Antibody Fv design against ribosomal protein bS20

The binder covered a largely helical surface of small ribosomal subunit protein bS20 from Thermodesulfobacteriota, where lysines and a few glutamates lay among hydrophobic side chains. Every structure and outcome here came from a model prediction, not an experiment.

Target: MPQHKSAEKELRQSERRRLRNRTFKSRVKTEIKKFLSLLENNDLDAAERQLRVAQSLLQKGVSKGIFHKNKAGNKISELFSKLNQAKIKTSVQTVAEA

Starting Fv: VH: QVQLQQSGPRLVRPSQTLSLTCAISGDSVSSSSAAWSWIRQSPSRGLEWLGRTLWFYGWDNKYAVSVESRITVNPDTSRNQFTLQLNSVTPEDTALYYCARAPGAFYLGGYFDYWGQGTLVTVSS VL: QSALTQPASVSGSPGQSITISCTGTSSDDDDYDYVHWYQQHPDKAPKVLLYEDSKRASGVSSRFSGSKSGNTASLTISGLQAEDQADYHCQSSLWSGIVVFGGGTKLTVL

Predicted starting complex, target first:
Amino acid sequence: MPQHKSAEKELRQSERRRLRNRTFKSRVKTEIKKFLSLLENNDLDAAERQLRVAQSLLQKGVSKGIFHKNKAGNKISELFSKLNQAKIKTSVQTVAEA
Amino acid sequence: QVQLQQSGPRLVRPSQTLSLTCAISGDSVSSSSAAWSWIRQSPSRGLEWLGRTLWFYGWDNKYAVSVESRITVNPDTSRNQFTLQLNSVTPEDTALYYCARAPGAFYLGGYFDYWGQGTLVTVSS
Amino acid sequence: QSALTQPASVSGSPGQSITISCTGTSSDDDDYDYVHWYQQHPDKAPKVLLYEDSKRASGVSSRFSGSKSGNTASLTISGLQAEDQADYHCQSSLWSGIVVFGGGTKLTVL
Repeated sequence: MPQHKSAEKELRQSERRRLRNRTFKSRVKTEIKKFLSLLENNDLDAAERQLRVAQSLLQKGVSKGIFHKNKAGNKISELFSKLNQAKIKTSVQTVAEA
Repeated sequence: QVQLQQSGPRLVRPSQTLSLTCAISGDSVSSSSAAWSWIRQSPSRGLEWLGRTLWFYGWDNKYAVSVESRITVNPDTSRNQFTLQLNSVTPEDTALYYCARAPGAFYLGGYFDYWGQGTLVTVSS
Repeated sequence: QSALTQPASVSGSPGQSITISCTGTSSDDDDYDYVHWYQQHPDKAPKVLLYEDSKRASGVSSRFSGSKSGNTASLTISGLQAEDQADYHCQSSLWSGIVVFGGGTKLTVL
């Protein structure tokens, strides 16, 4: 029954990949949440550094086959758009008060 | 204690616009820590999320693909409420409509901790 | 679009344990996030029971527990009581932020 033994090995490997991918996805979500919290607190310098961390993880997930590149790219673009919106609002507010 | 109070008409004619309002007490529609959604329920489709608005350095709206060409969710900060507008309704839009709050998870999804009382909207001629 | 599949109905006698499943149709583009569970009595809005797969909402009995394995989340109700007779809904979100509900499960307490 060689197909049965090969199928059992494939199942074990598939389960390990699923757990690793789930753990990696959870880490990515945690780092995105940190970025959003820093933006909420208007800490733009820290938020930009944290966005680079999240970006790096999303891109790493693409190369590991955990994320489709289009989905990861759309998420990265969305996060950068939020940072830019925050930078523009802060800049406009500073000029108006000066 | 957050409360969501719904209002709006219960009968709408086909091809017209369905418009519902959700008034918020105990929180702010412009709170950056919550998202504000419309969800409907029918026997044929069960619970169906329609869309949401949230405030985060500007209003950010997201809609279900099935209705995105016809739906608008509008916040109103002066009255602390948000509205649903669903254009060009058909009898298939007949449903019990709810508004709901999702705390804390505005980009990665979340759960709904407070719900309005529900408004049964019938679309018929 | 992606779907969450629940059994249409389940039944149990008082004191028994029952389990309601919620299975996601997976695709490479869209993985489901956490699964949340709602209880809905007739003529009432849904009320959150469990969030983030297994965390109980405030005031929810420890008779309600949740787990998730692979693409299947499970709600288990132990020590079944007459008041548990209700509809139960699972809900998750796609990576894109789109929210998805299961079709609902009617629990009958015999």

Residues were numbered sequentially along each chain. Those marked heavy or light belonged to the binder, and all others to the target. Each round began from the reference, the best design so far, initially the starting Fv.

Round 1. Heavy p.Ser32Glu was paired with heavy p.Leu108Phe. The CDR-H1 serine had hydrogen-bonded to Glu40, and the CDR-H3 leucine had rested against Lys29 and Lys33. The pair was predicted to weaken binding and was dropped. The variant could not be placed reliably. Repulsion between the new glutamate and Glu40 was plausible, but neither swap was isolated.

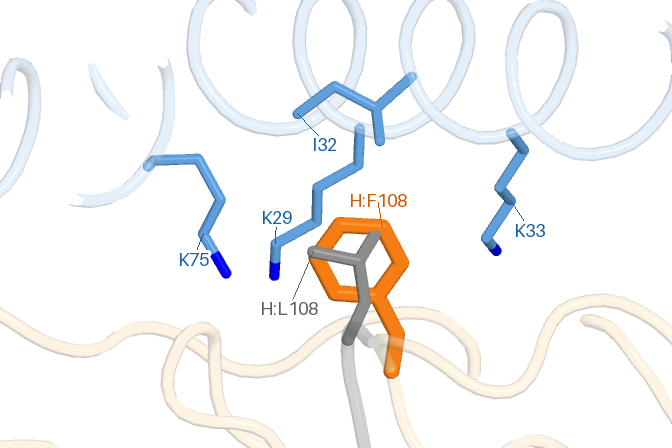
Heavy p.Leu108Phe, with the old side chain gray, the new one orange, and target Lys29, Ile32, Lys33 and Lys75 blue. The close-ups each come from a single predicted structure, whose polar contacts are dashed; the description keeps to bonds found in a majority of the models.

Round 2. Light p.Trp95Phe shrank a CDR-L3 ring that had touched Lys29, Phe67 and Lys71. In predicted binding, it was neither a gain nor a loss, so the reference stood. The phenylalanine met Leu58, Phe67 and Lys75, while heavy Ser32 lost its bond to Glu40. One set of contacts apparently substituted for another.

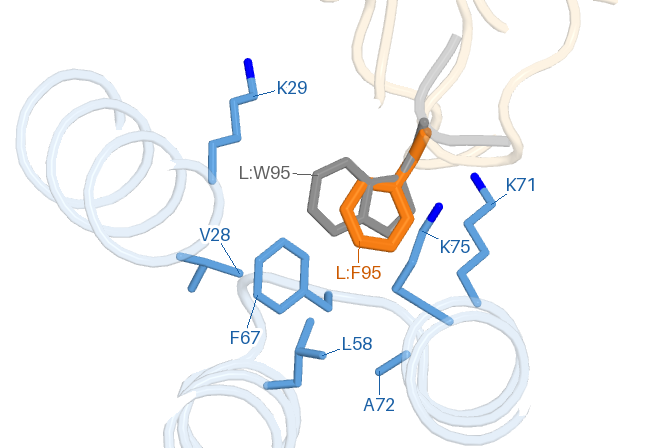
Light p.Trp95Phe among target residues including Lys29, Leu58, Phe67, Lys71 and Lys75.

Round 3. Heavy p.Gly104Ser added a small polar side chain at a CDR-H3 position with no lasting target contact. Per the model, it did not appreciably alter affinity, and it was not kept. The serine also stayed off the target, which probably explained the tolerance.

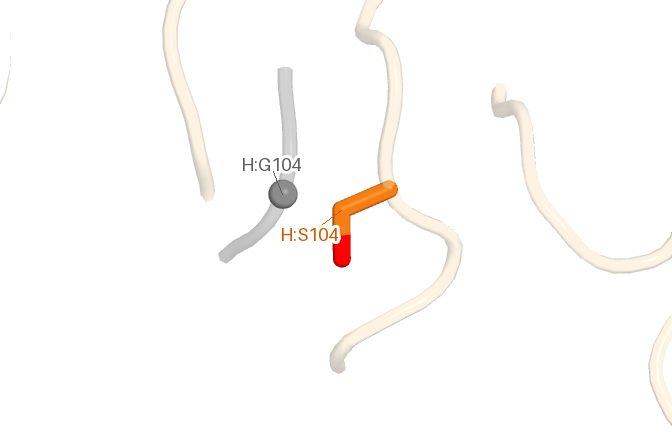
Heavy p.Gly104Ser, with no target residue near enough to draw.

Round 4. Heavy p.Phe56Ile replaced a CDR-H2 ring that had lain against Leu36, Leu39 and Glu40. The resulting expectation was weaker binding, and the swap was discarded. No dependable pose emerged. Since isoleucine is also hydrophobic, the patch seemed to need the size or flat shape of the ring.

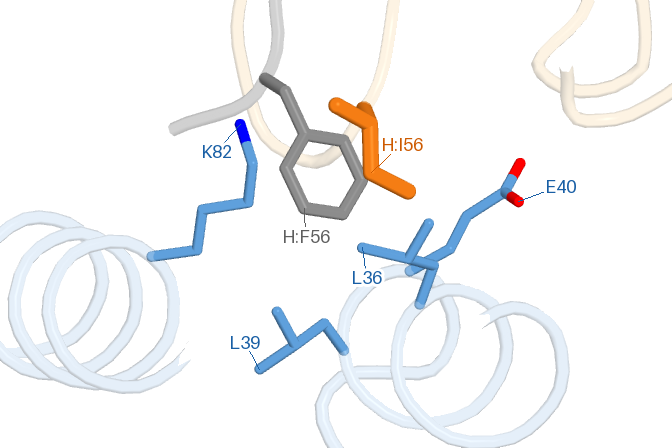
Heavy p.Phe56Ile beside target Leu36, Leu39, Glu40 and Lys82.

Round 5. Heavy p.Gly58Leu came with heavy p.Phe106Gly. The CDR-H2 glycine had grazed Lys89, and the CDR-H3 phenylalanine had leaned on Leu36. Computationally, this binder bound unfavorably compared with the reference, which stayed. Its placement was uncertain. Lost hydrophobic contact or altered loop flexibility could have been responsible.

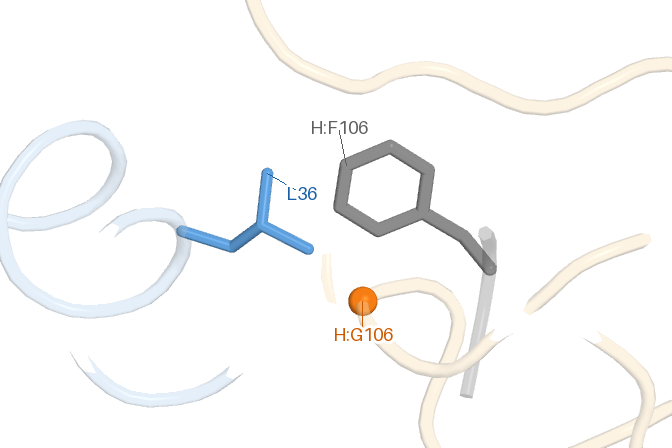
Heavy p.Phe106Gly near target Leu36, with the variant laid onto the earlier design's pose.

Round 6. Light p.Asp29Tyr changed a CDR-L1 aspartate that had sat against Lys71. It had essentially no effect on predicted binding and was left behind. The tyrosine reached Phe67 and His68, and the bond from heavy Ser32 to Glu40 disappeared. The new aromatic contacts may only have made up for what was lost.

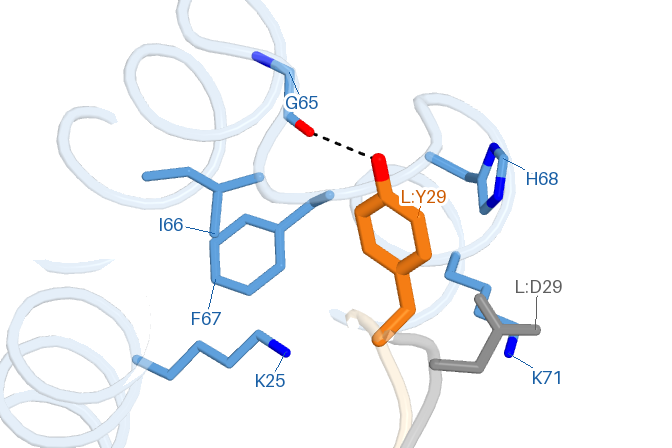
Light p.Asp29Tyr near target Phe67, His68 and Lys71, with the old binder laid onto the new pose.

Round 7. Heavy p.Phe56Asn removed the ring on Leu36, Leu39 and Glu40, while light p.Asp30Ser removed a CDR-L1 salt bridge to Lys71. In modelled binding, this was a step backward, and the reference held. There was no trustworthy pose to inspect. A polar amide likely suited the leucines poorly, although the missing charge could also have mattered.

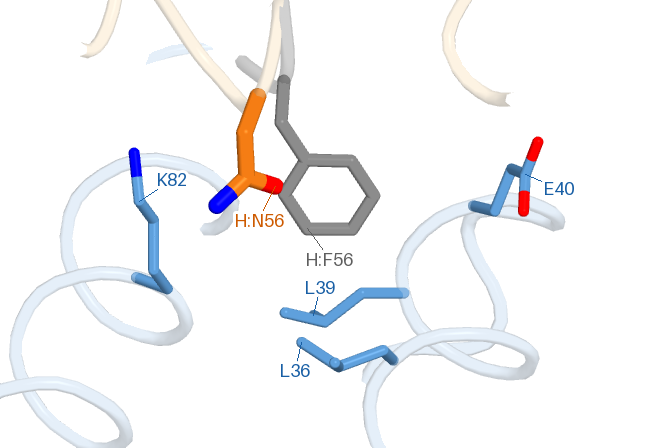
Heavy p.Phe56Asn near target Leu36, Leu39, Glu40 and Lys82, with the variant laid onto the earlier design's pose.

Round 8. Heavy p.Leu108Trp enlarged the side chain lying along Lys29 and Lys33. Per the model, affinity stayed about the same, and the swap was not adopted. The tryptophan touched Lys29 and Ile32, while heavy Ser32 let go of Glu40. The position appeared to accommodate bulk without profiting from it.

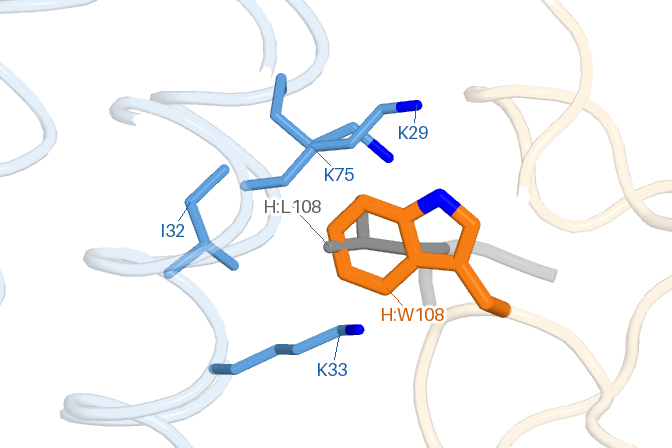
Heavy p.Leu108Trp beside target Lys29, Ile32, Lys33 and Lys75.

Round 9. Heavy p.Ser32Lys put a positive charge in place of the hydroxyl bonded to Glu40. The prediction was that binding remained much the same, so the serine stayed. The lysine only brushed Glu40, and heavy Tyr57 lost its packing against Leu39. An opposite charge nearby was apparently not enough to secure a salt bridge.

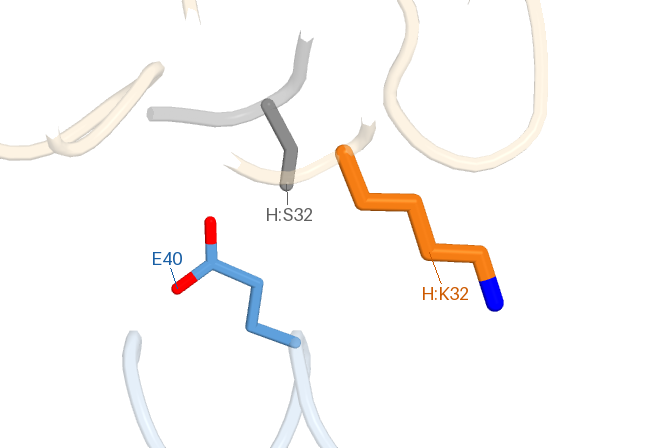
Heavy p.Ser32Lys beside target Glu40.

Round 10. Heavy p.Ser32Thr altered the same partner of Glu40, and light p.Ala57Pro changed a CDR-L2 residue without persistent target contact. Computationally, this binder bound comparably to the reference, and neither swap was retained. The threonine skimmed Glu40 and the proline stayed uninvolved, suggesting that the serine's hydrogen bond contributed little.

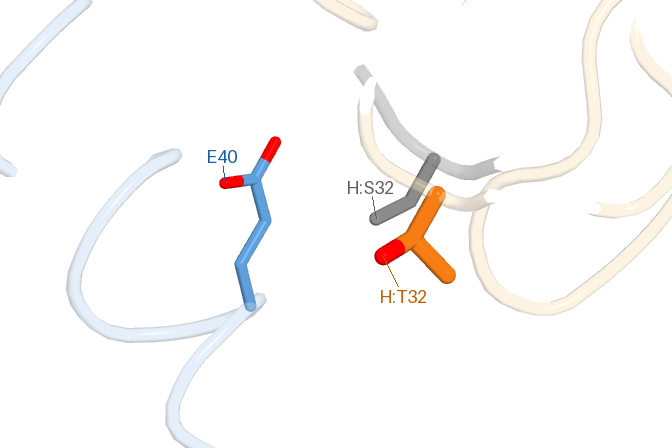
Heavy p.Ser32Thr beside target Glu40.

Round 11. Heavy p.Phe56Lys was combined with light p.Trp95Phe. The heavy ring had covered Leu36, Leu39 and Glu40, and the light ring Lys29, Phe67 and Lys71. The pair weakened predicted binding and was rejected. No reliable complex emerged. Because the light swap alone had been neutral, placing a charge against the leucines was the likelier cause.

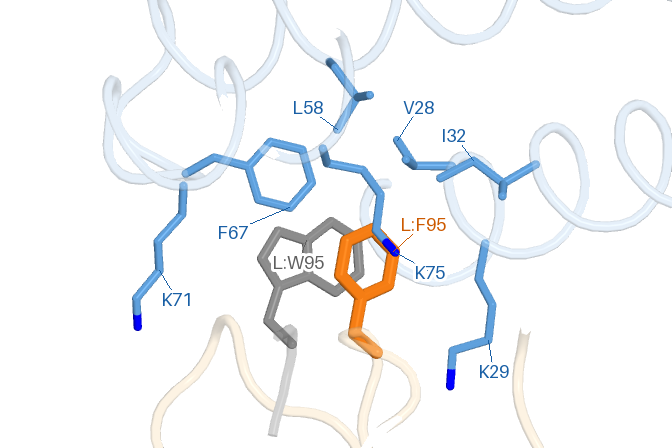
Light p.Trp95Phe among target residues including Lys29, Ile32, Leu58, Phe67 and Lys71.

Round 12. Heavy p.Phe56Val and heavy p.Leu108Trp replaced, respectively, the ring on Leu36, Leu39 and Glu40 and the leucine on Lys29 and Lys33. In computed binding, they were a step back from the reference and were set aside. The pose was unresolved. The tryptophan alone had been tolerated, so the valine probably failed to fill the ring's place.

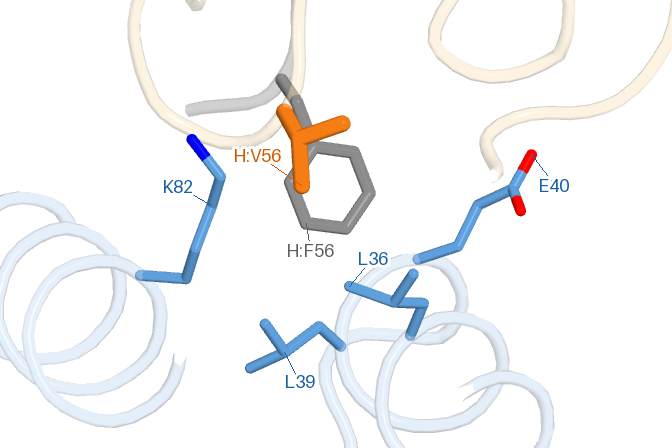
Heavy p.Phe56Val beside target Leu36, Leu39, Glu40 and Lys82.

Round 13. Heavy p.Trp55Tyr was paired with light p.Tyr34Glu. The CDR-H2 tryptophan had only grazed Lys89, and the CDR-L1 tyrosine had made no stable contact. Per the model, the pair greatly boosted affinity, and this design became the reference. Heavy Tyr55 hydrogen-bonded to Lys89, and light Glu34 formed a salt bridge with Lys33. Heavy Phe56 gained a backbone hydrogen bond with Lys82 and light Trp95 reached Ile32, while heavy Ser32 released Glu40. Giving the lysines polar partners likely helped, though neither swap could be credited separately.

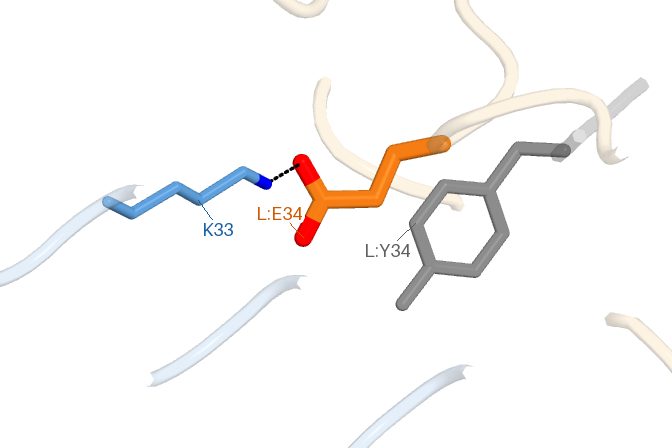
Light p.Tyr34Glu beside target Lys33.

Round 14. Heavy p.Phe106Leu changed a CDR-H3 ring that, in the new reference, no longer touched the target consistently. The model's estimate was weaker binding, and the reference was unchanged. The leucine found no lasting partner either, so the contacts did not explain the loss.

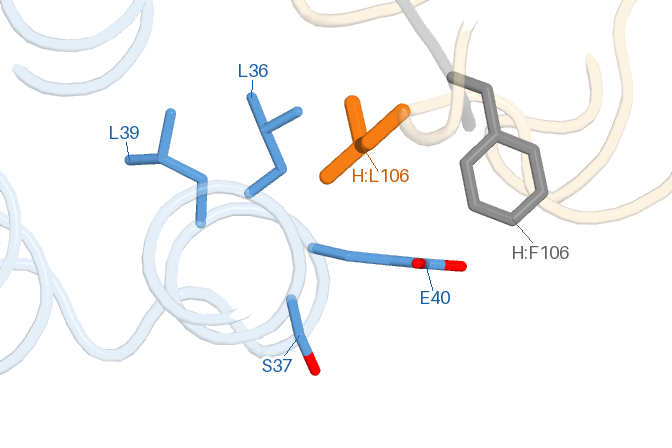
Heavy p.Phe106Leu near target Leu36, Ser37, Leu39 and Glu40.

Round 15. Heavy p.Ala34Val, in CDR-H1, accompanied heavy p.Phe106Leu. Neither old residue had steadily engaged the target. Computationally, this binder bound favorably compared with the reference and replaced it. The valine stayed off the target, but heavy Leu106 now nestled against Leu36, Glu40 and Lys82. Heavy Ser33 hydrogen-bonded to Glu40, and heavy Tyr107 met Lys29 and Ile32. Heavy Phe56 lost its contacts with Lys82, and heavy Tyr57 its packing against Leu39. Since the leucine alone had been unfavorable, the valine made the difference, perhaps by repositioning the neighboring loops. It was not tested by itself.

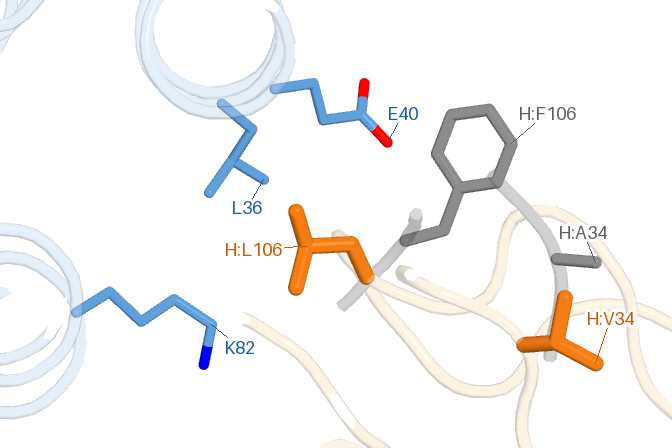
Heavy p.Phe106Leu and heavy p.Ala34Val with target Leu36, Glu40 and Lys82.

Round 16. Light p.Trp95Phe replaced a tryptophan that by now lay against Leu58, Phe67 and Lys75, with a backbone hydrogen bond to Lys75. The swap improved predicted binding and entered the reference. The phenylalanine kept those interactions except the one with Phe67, so contacts alone did not explain the gain. As the same swap had been neutral in round 2, the smaller ring may have fitted better only in the rearranged interface.

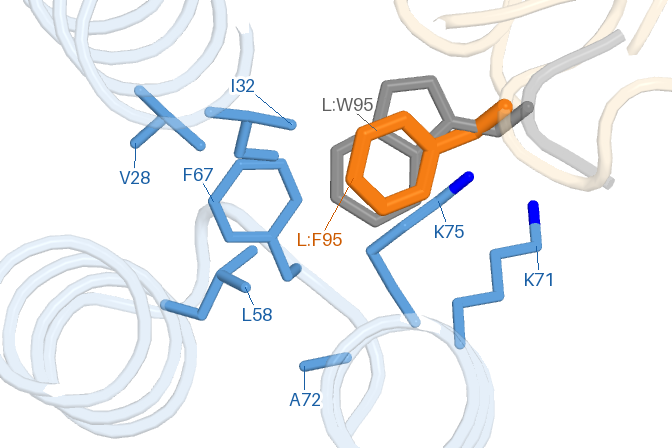
Light p.Trp95Phe among target residues including Ile32, Leu58, Phe67 and Lys75.

Round 17. Light p.Asp33Asn came with light p.Phe95Ser. The CDR-L1 aspartate had formed a salt bridge with Lys29, and the phenylalanine had engaged Leu58 and Lys75. In predicted binding, the pair was a large step backward, and the reference stood. The asparagine made only a backbone hydrogen bond with Lys29, and the serine held no steady contact. Light Glu34 switched from Lys29, its partner in the reference, to Lys33, which also paired with light Glu52. Heavy Tyr55 lost its bond to Lys89, and heavy Tyr107 its contact with Lys29. Removing a charge and a hydrophobic anchor together probably unsettled the wider interface, in unknown shares.

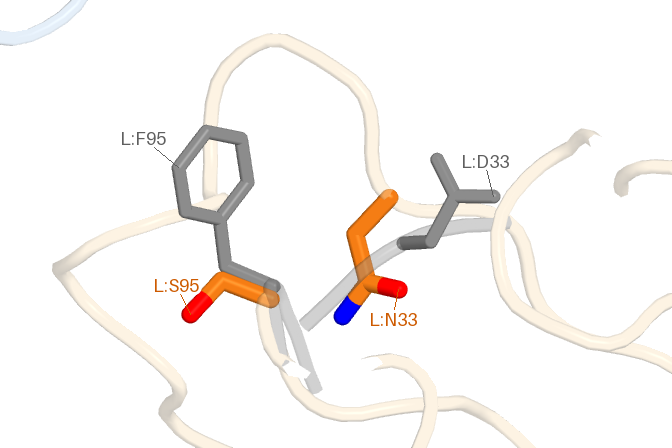
Light p.Phe95Ser and light p.Asp33Asn, with the old binder laid onto the new pose and no target residue near enough to draw.

The best design was that of round 16, which had a confidently modelled interface and was predicted to bind far better than the start. It carried heavy p.Ala34Val, heavy p.Trp55Tyr, heavy p.Phe106Leu, light p.Tyr34Glu and light p.Trp95Phe.

Final Fv: VH: QVQLQQSGPRLVRPSQTLSLTCAISGDSVSSSSVAWSWIRQSPSRGLEWLGRTLYFYGWDNKYAVSVESRITVNPDTSRNQFTLQLNSVTPEDTALYYCARAPGALYLGGYFDYWGQGTLVTVSS VL: QSALTQPASVSGSPGQSITISCTGTSSDDDDYDEVHWYQQHPDKAPKVLLYEDSKRASGVSSRFSGSKSGNTASLTISGLQAEDQADYHCQSSLFSGIVVFGGGTKLTVL

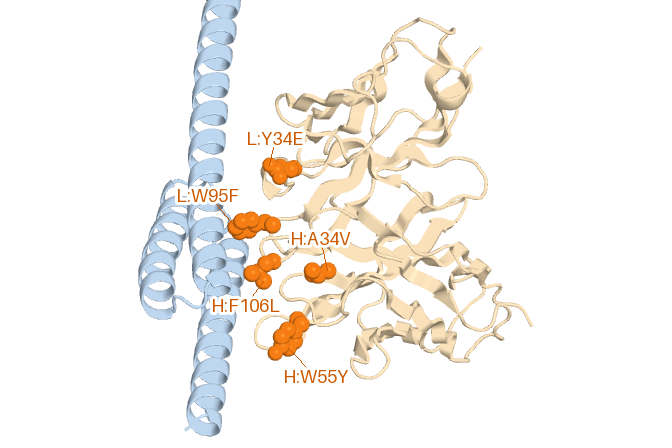
The final complex, with the target pale blue, the binder pale orange, and side chains differing from the start as orange spheres.

The predictions favored hydrophobic cover for the target's exposed nonpolar side chains. Heavy Phe56 supplied a ring against Leu39 and Glu40, heavy Tyr107 spanned Lys29, Ile32, Lys33 and Leu36, and light Phe95 lay on Leu58 and Lys75. Aliphatic heavy Leu106 suited the surface around Leu36, but was favored only alongside heavy Val34, a reminder to judge each swap in its current background.

Around these contacts, the favored design offered acids and hydroxyls. Light Asp33 and light Glu34 formed salt bridges with Lys29, while hydrogen bonds joined heavy Tyr55 to Lys89, heavy Ser33 to Glu40, and heavy Tyr57 to Asn42 and the Leu39 backbone.

The clearest thing to avoid was losing the ring at heavy position 56, since every variant without it fared worse. The predictions also disfavored removing the charge of light Asp33 together with the ring of light Phe95. Swaps at heavy positions 32, 104 and 108 and light position 29 brought no predicted gain in the starting background.